Recognition of an ACT domain-containing protein by a helical minibinder

The surface covered by the binder lay mainly on helices from the two ends of the target chain, an ACT domain-containing protein from Thermoproteaceae. Alanines, leucines and a tyrosine gave it a largely nonpolar character, with basic residues in the amino-terminal segment and several acidic ones in the carboxy-terminal segment. A 64-residue minibinder laid two helices against it.

Target sequence: MRTKNHYLGATYAALFRNAINSAHAIANALNRLYWLPKFGPPFAAISSEDVVEKIELKPPWLLATAWRLGLDSVVTSVEGAKSVIEHRNYMRNPLAKATIVMQKPLEVKRVFAVAGAVDGLAGEALRALGLKYAEVAVGVYGSGEYIVDIDPIPDLDEARAKLLAELVLEEA

Starting binder sequence: PSPGEIEKMKEIMRPELEFWLRIYTTMIDTLREKGGGKDQEMVQDTIDRLEAVIKLIREDLAKL

Predicted complex (target, then binder):
């Protein structure tokens, strides 16, 4: 029996010639260190639980992996952060050990963005990364809005499926 | 796995497969409706690829 990830992947493979994000653009989006300096909130990048006490940002935190793995979590304390990082160190994926620490945003707004659409932070990021579409998570902070996540292979619904088909036709 | 566990797994999977059938159908309908005046070989190639996935979904549904 096939899984959700199989059908999602098959969708994007079927669209490959025209609307699919390039491998290069996908890699740029999955590597948070590539875009966080320009589009993200203040952050710390660490690889060891031993330095968690030295982080100037205060909990609560959004803990991400530097390479996007779907492991992001919110922690409320230094001890919680150490536990998450220690758990990631036991995983068989060494990219799970590279941790990004951000202040927890007040709100996260997830939008399905298409390049060439209405301007805004999400549109600017897509153009800079060479993405034709992505789900972009915009974190709302007291100081403004910042991008906290970019999913270049987002989940679909019927509305998103229609937009992707239209994008294929526009790129024709 | 017991017959009860198998039946519960089928009940979980059927809505998921039906959802993906709707996704692919929506894409094909959009391509056919709005694809006039475009590269017809490209449009048809994309439709053919999506229909191949629909065939896989129908095969999986038939196993339920």
């Amino acid at each position: 029996m096939r899984t959700k990830n199989h059908y999602l992947g098959a969708t994007y493979a079927a669209l490959f010639r025209n609307a699919i994000n390039s491998a290069h653009a996908i890699a740029n989006a999955l590597n948070r260190l590539y875009w966080l300096p320009k589009f993200g909130p203040p952050f710390a990048a660490i690889s060891s639980e031993d330095v968690v006490e030295k982080i100037e940002l205060k909990p609560p935190w959004l803990l991400a992996t530097a390479w996007r793995l779907g492991l992001d979590s919110v922690v409320t304390s230094v001890e919680g952060a150490k536990s998450v990082i220690e758990h990631r160190n036991y995983m068989r994926n060494p990219l799970a050990k590279a941790t990004i620490v951000m202040q927890k945003p007040l709100e996260v707004k997830r939008v399905f963005a298409v390049a060439g659409a209405v301007d805004g932070l999400a549109g600017e990021a897509l153009r800079a990364l060479g993405l034709k579409y992505a789900e972009v998570a915009v974190g709302v902070y007291g100081s403004g809005e910042y991008i906290v996540d970019i999913d270049p292979i987002p989940d679909l619904d019927e509305a998103r499926a229609k937009l992707l088909a239209e994008l294929v036709l526009e790129e024709a | 796995p017991s017959p009860g566990e198998i039946e519960k797994m089928k009940e979980i999977m059927r809505p998921e497969l039906e959802f993906w059938l709707r996704i692919y159908t929506t894409m094909i309908d959009t391509l056919r409706e709005k694809g006039g005046g475009k590269d017809q070989e490209m449009v048809q190639d994309t439709i053919d690829r999506l229909e191949a996935v629909i065939k896989l979904i129908r095969e999986d549904l038939a196993k339920l």

All structures and binding outcomes described here were computed predictions, and none was measured in an experiment. Each candidate was made from, and compared with, the best design at that point, called the parent sequence.

1. Carrying Asp45 to Glu in the binder's second helix, the modelled complex appeared about as stable as that of the parent sequence. Both acids formed a salt bridge with target Arg17, whose flexible side chain presumably accommodated either length. The change was not kept.

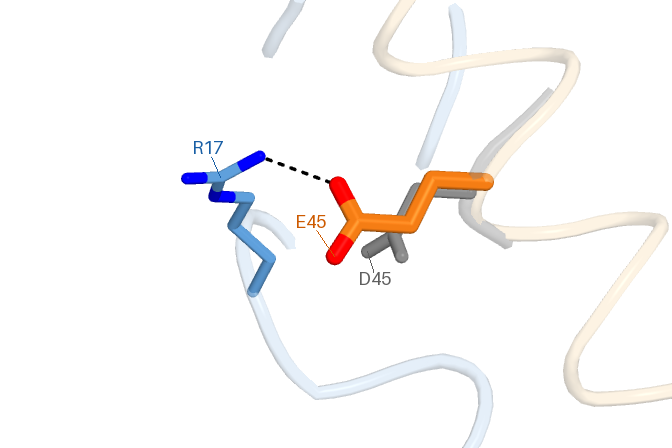
Binder Asp45 to Glu beside target Arg17, with the old side chain in gray, the new one in orange and the target's residues in blue. Here and below, any dashes link polar atoms that lie close in one sampled model; the text counts only contacts that most of the models share.

2. Arg49 to Leu, also in the second helix, was predicted to be roughly neutral for binding. Arginine had rested against target Ala14 and Arg17, while leucine reached only Ala14. Nonpolar contact with that alanine seemed sufficient in this setting, and the parent sequence stood.

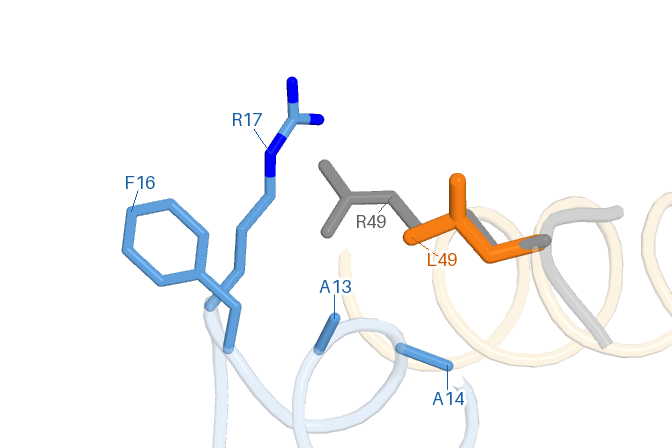
Binder Arg49 to Leu, with target Ala13, Ala14, Phe16 and Arg17.

3. With Arg22 to Ile in the first helix, interaction with the target was expected to be essentially unaffected. Either side chain lay against target Glu158, which suggested that the positive charge added little despite its acidic neighbour. Arginine stayed.

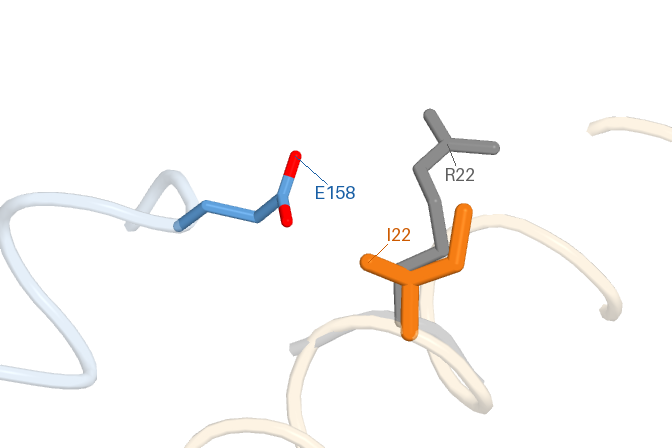
Binder Arg22 to Ile beside target Glu158.

4. In the Asp60 to Phe candidate, the binder's predicted hold on the target was weaker. Near the end of the second helix, the aspartate had touched target Met1, paired with Arg2 and hydrogen-bonded to Tyr7. A phenyl ring can supply neither polar interaction, a plausible cause of the loss, although the candidate could not be placed reliably on the target. It was discarded.

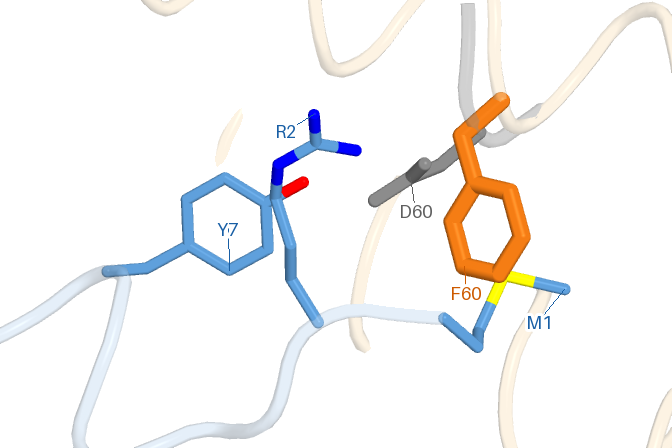
Binder Asp60 to Phe, laid onto the parent's pose, with target Met1, Arg2 and Tyr7.

5. Leu56 to Met in the second helix was evaluated for its effect on binding, and the prediction was neutral. Leucine had leaned on target Arg2, whereas methionine found no lasting partner. The salt bridge from binder Asp60 to that arginine also disappeared, hinting that this bridge alone did not account for the aspartate's value. Leucine remained.

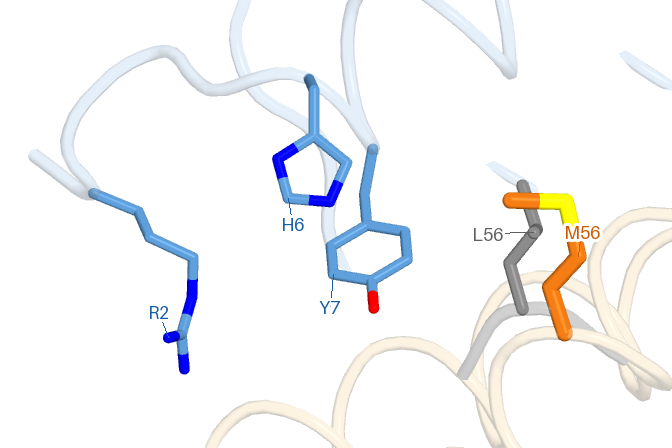
Binder Leu56 to Met, with target Arg2, His6 and Tyr7.

6. Carrying Glu16 to Lys in the first helix, the modelled complex appeared more stable than that of the parent sequence. Glutamate had only grazed target Lys4, and lysine made no persistent contact with the target, so the contacts did not explain the gain. This candidate became the parent sequence.

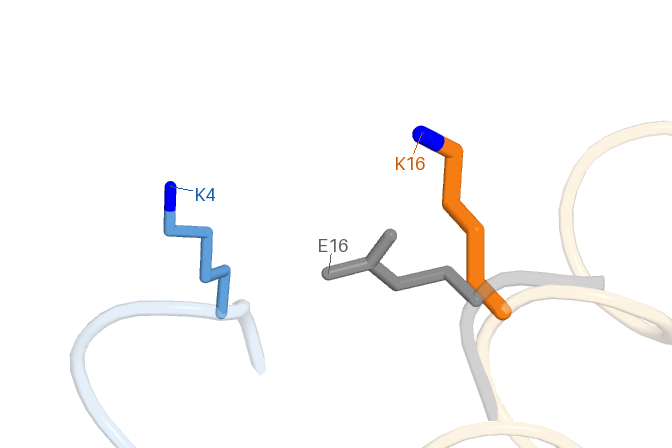
Binder Glu16 to Lys near target Lys4.

7. Leu56 to Met, repeated with Lys16 in place, was predicted to be neutral relative to the new parent sequence. This time methionine lay against target His6 as well as Arg2. Wider contact between an uncharged side chain and these polar residues apparently offered little, and the change was left behind.

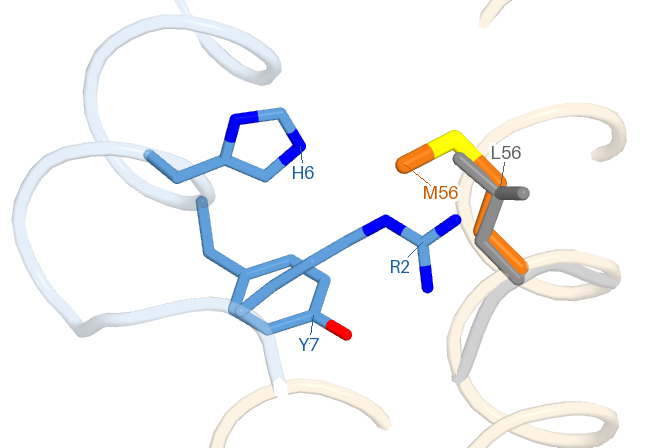
Binder Leu56 to Met beside target Arg2, His6 and Tyr7.

8. With Arg49 to Met, interaction with the target was expected to stay much the same. In this parent the arginine touched only target Ala14. Methionine kept that contact and added target Phe16, a chemically suitable partner, but like leucine earlier it brought no advantage and was not adopted.

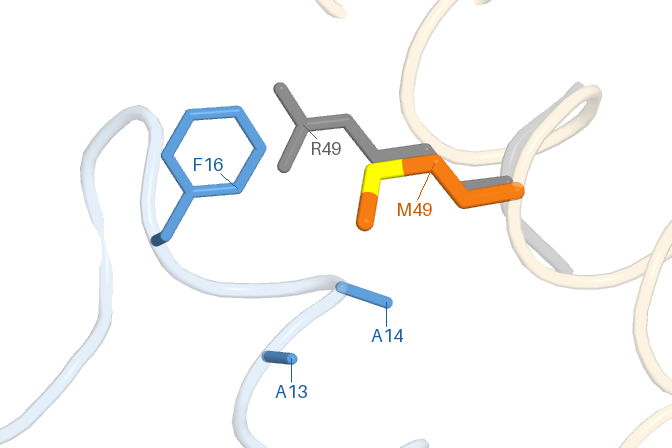
Binder Arg49 to Met, with target Ala13, Ala14 and Phe16.

9. In the Leu31 to Arg candidate, the binder's predicted hold was far weaker. Leucine, late in the first helix, had fitted against target Ala165, Val168 and Leu169. No dependable bound arrangement emerged with arginine, probably because this nonpolar patch could not compensate a long, charged side chain for losing its water. Leucine was retained.

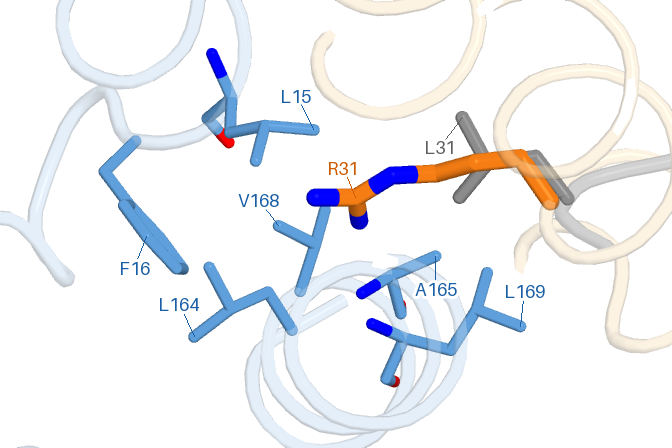
Binder Leu31 to Arg, superimposed on the parent's pose, with target residues including Ala165, Val168 and Leu169.

10. Met13 to Arg in the first helix was assessed for its effect on binding, and the prediction was favourable. Both residues lay against target Met1, as arginine can do through its hydrocarbon stem. No new contact accounted for the improvement. Arg13 joined Lys16 in the parent sequence.

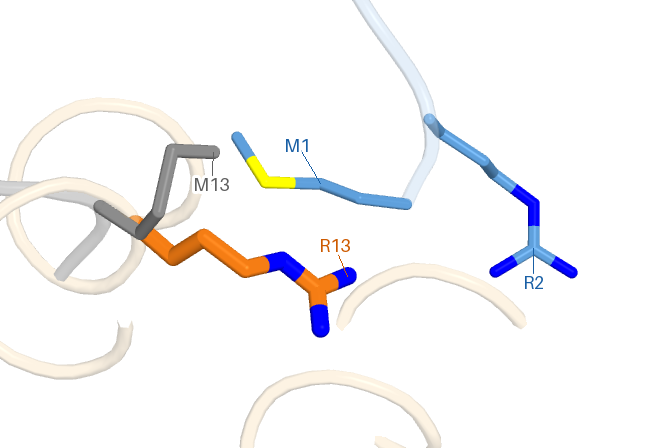
Binder Met13 to Arg, with target Met1 and Arg2.

11. Carrying Leu31 to Gln, the modelled complex appeared far less stable than that of the parent sequence. Where leucine had covered target Ala165, Val168 and Leu169, glutamine left the binder's placement uncertain. Since glutamine is uncharged and nearer leucine in size, the likely fault it shared with arginine was polarity against a hydrophobic surface. The change was rejected.

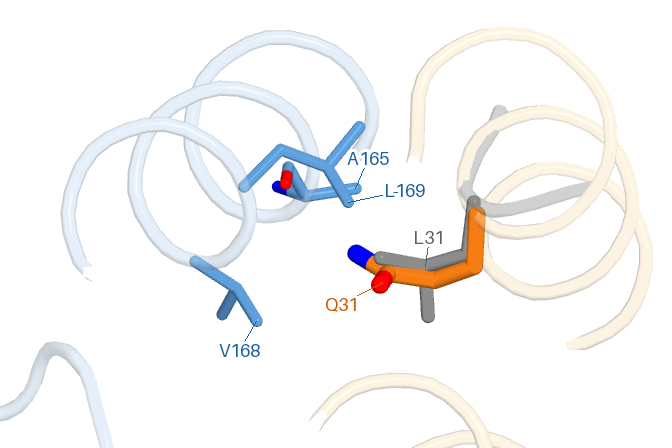
Binder Leu31 to Gln, laid onto the parent's pose, with target Ala165, Val168 and Leu169.

12. Leu56 to Glu was predicted to be beneficial for binding. Glutamate preserved leucine's contact with target Arg2 while adding a salt bridge to it and a hydrogen bond to target His6. Methionine had reached the same residues without benefit, so the gain probably came from complementary charge and hydrogen bonding. Glu56 was carried forward.

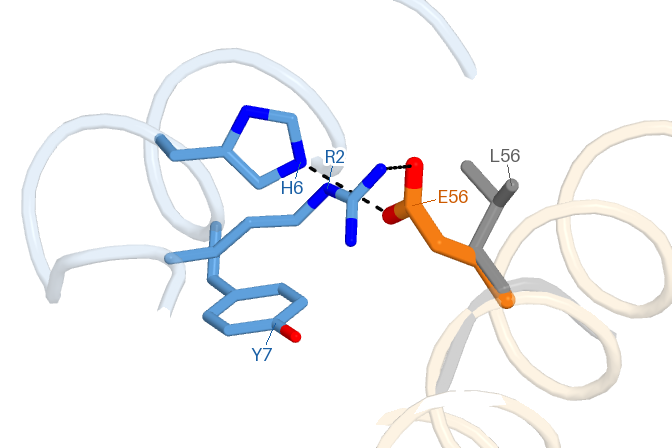
Binder Leu56 to Glu, with target Arg2, His6 and Tyr7.

13. With Lys16 to Glu, which restored the starting residue, interaction with the target was expected to be disfavoured. Neither side chain held a steady contact, although elsewhere binder Trp20 parted from target Leu156, and binder Leu31 from target Val168. The preference for lysine thus appeared in both directions, still without a direct explanation. Lys16 stayed.

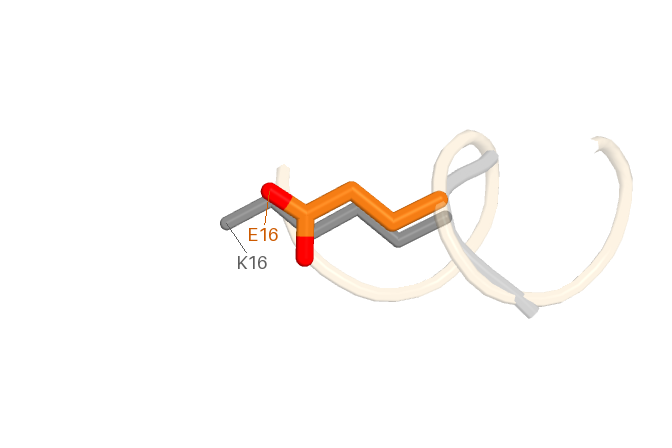
Binder Lys16 to Glu, with no target residue near enough to be drawn.

14. In the Gly35 to Tyr candidate, the binder's computed hold on the target was much weaker. Glycine, at the end of the first helix, had just brushed target Leu169. A large ring may have crowded that close approach or disturbed the turn out of the helix, but no trustworthy pose was available to settle the matter. Glycine was kept.

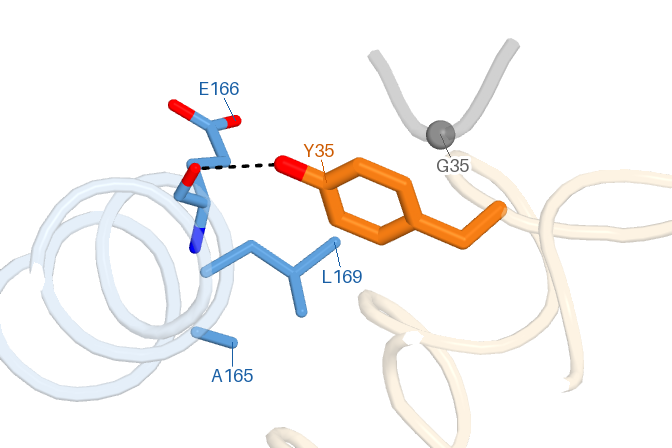
Binder Gly35 to Tyr, superimposed on the parent's pose, with target Ala165, Glu166 and Leu169.

15. Trp20 to Met and Leu31 to Val, both in the first helix, were evaluated together, and the prediction for binding was strongly unfavourable. Tryptophan had spanned target Tyr7, Leu8 and Leu156, whereas methionine scarcely reached Tyr7. Valine only skimmed target Ala165 and Leu169 and missed Val168. Both replacements were nonpolar, which pointed to lost bulk and fit, though the share of each could not be separated. Neither was kept.

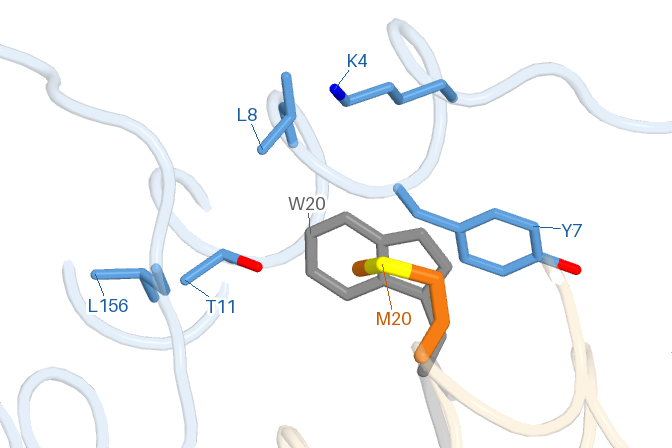
Binder Trp20 to Met, with target Lys4, Tyr7, Leu8, Thr11 and Leu156.

16. Carrying Gly4 to Ser and Tyr24 to Leu in the first helix, the modelled complex appeared more stable than that of the parent sequence. Position 4 had no lasting target contact in either form. Tyrosine had touched and hydrogen-bonded to target Tyr7 (through its backbone) and Thr11, while leucine simply rested on Thr11. Elsewhere, binder Thr46 met target Leu15 and binder Arg49 bonded to the backbone of target Ala14, although binder Ile23 and Met27 lost some contact. The smaller residue may have let the helices settle differently, but neither change could be credited alone. Both entered the parent sequence.

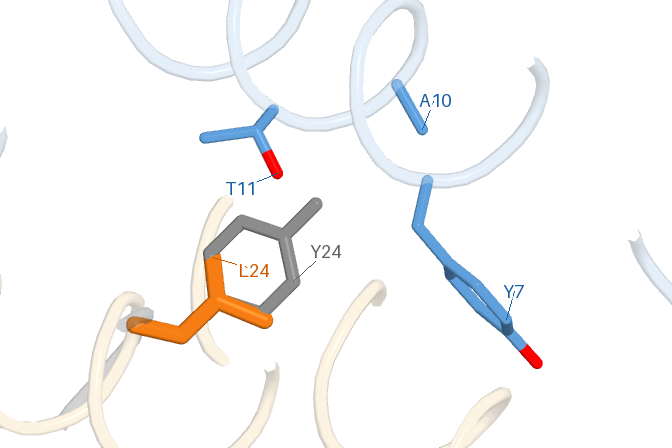
Binder Tyr24 to Leu, with target Tyr7, Ala10 and Thr11.

17. Arg49 to Met, tried on this parent sequence, was predicted to be detrimental to binding. Methionine lay against target Ala13, Ala14 and Arg17 and removed a positive charge from beside Arg17, but it could not make arginine's hydrogen bond to the Ala14 backbone. That bond had been absent from the parent when the same change was neutral, which may explain the difference. Arginine was retained.

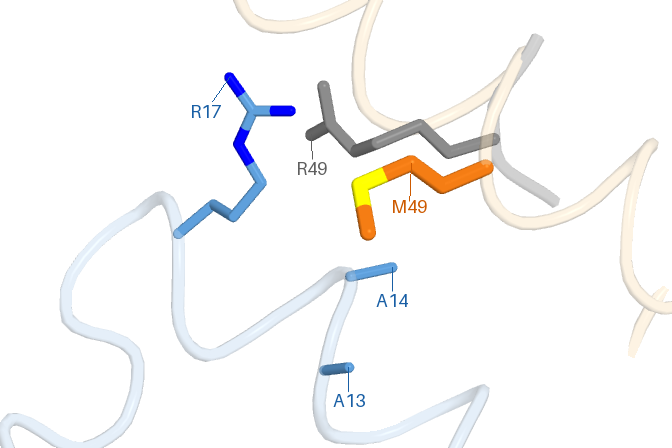
Binder Arg49 to Met, with target Ala13, Ala14 and Arg17.

18. With Ile23 to Met in the first helix and Arg49 to Lys in the second, interaction with the target was expected to be disfavoured. Methionine kept isoleucine's contacts with target Leu156 and Asp157 and extended to Glu158 and Ala161. Lysine still touched target Ala14 but lost the backbone hydrogen bond and the contact with target Arg17. This was consistent with a role for arginine beyond its charge, although the methionine could also have been responsible. Neither change was adopted.

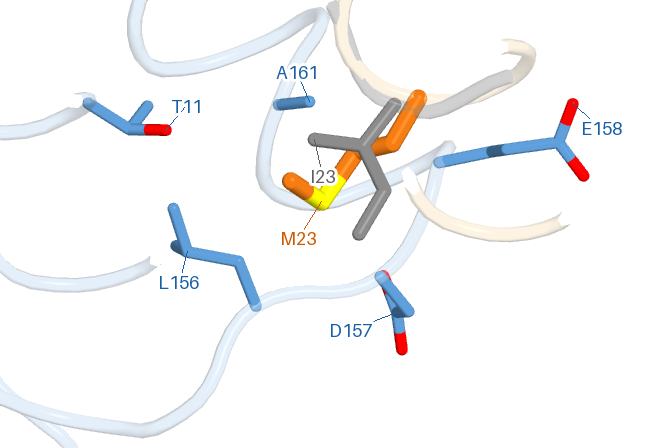
Binder Ile23 to Met, with target Thr11, Leu156, Asp157, Glu158 and Ala161.

The best design overall was candidate 16, which combined Gly4 to Ser, Met13 to Arg, Glu16 to Lys, Tyr24 to Leu and Leu56 to Glu. Its predicted binding was far better than that of the starting binder, and its interface was modelled with confidence.

Final binder sequence: PSPSEIEKMKEIRRPKLEFWLRILTTMIDTLREKGGGKDQEMVQDTIDRLEAVIKEIREDLAKL

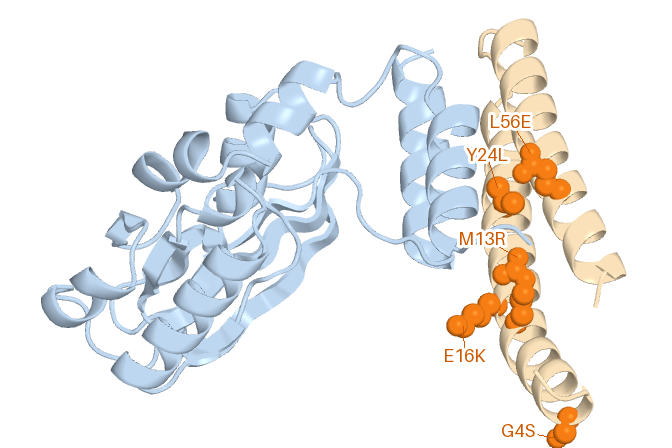
The whole final complex, with the target in pale blue, the binder in pale orange and the side chains that differ from the start as orange spheres.

Taken together, the predictions favoured a binder with a well-fitted nonpolar face on its first helix. Binder Trp20 lay across target Lys4, Tyr7, Leu8 and Leu156, binder Met27 reached target Thr11, Leu15 and Ala161, and binder Leu31 covered target Ala165 and Leu169. Leucine served at binder position 24 without tyrosine's hydrogen bonds, at least alongside Ser4. On the second helix, the predictions favoured acids at positions 56 and 60, facing target Arg2, His6 and Tyr7, and arginine at 49 once it bonded to the backbone of target Ala14. Binder Arg13 and Lys16 were also preferred, for reasons the contacts did not reveal, while positions 22 and 45 tolerated the replacements tried.

The binder changes to avoid, by the same predictions, were above all a polar or charged residue at 31, a bulky ring in place of Gly35, and smaller side chains at 20 and 31 together. Phenylalanine at 60, glutamate at 16 and, in the final setting, methionine at 49 or the pairing of Met23 with Lys49 carried smaller but clear costs.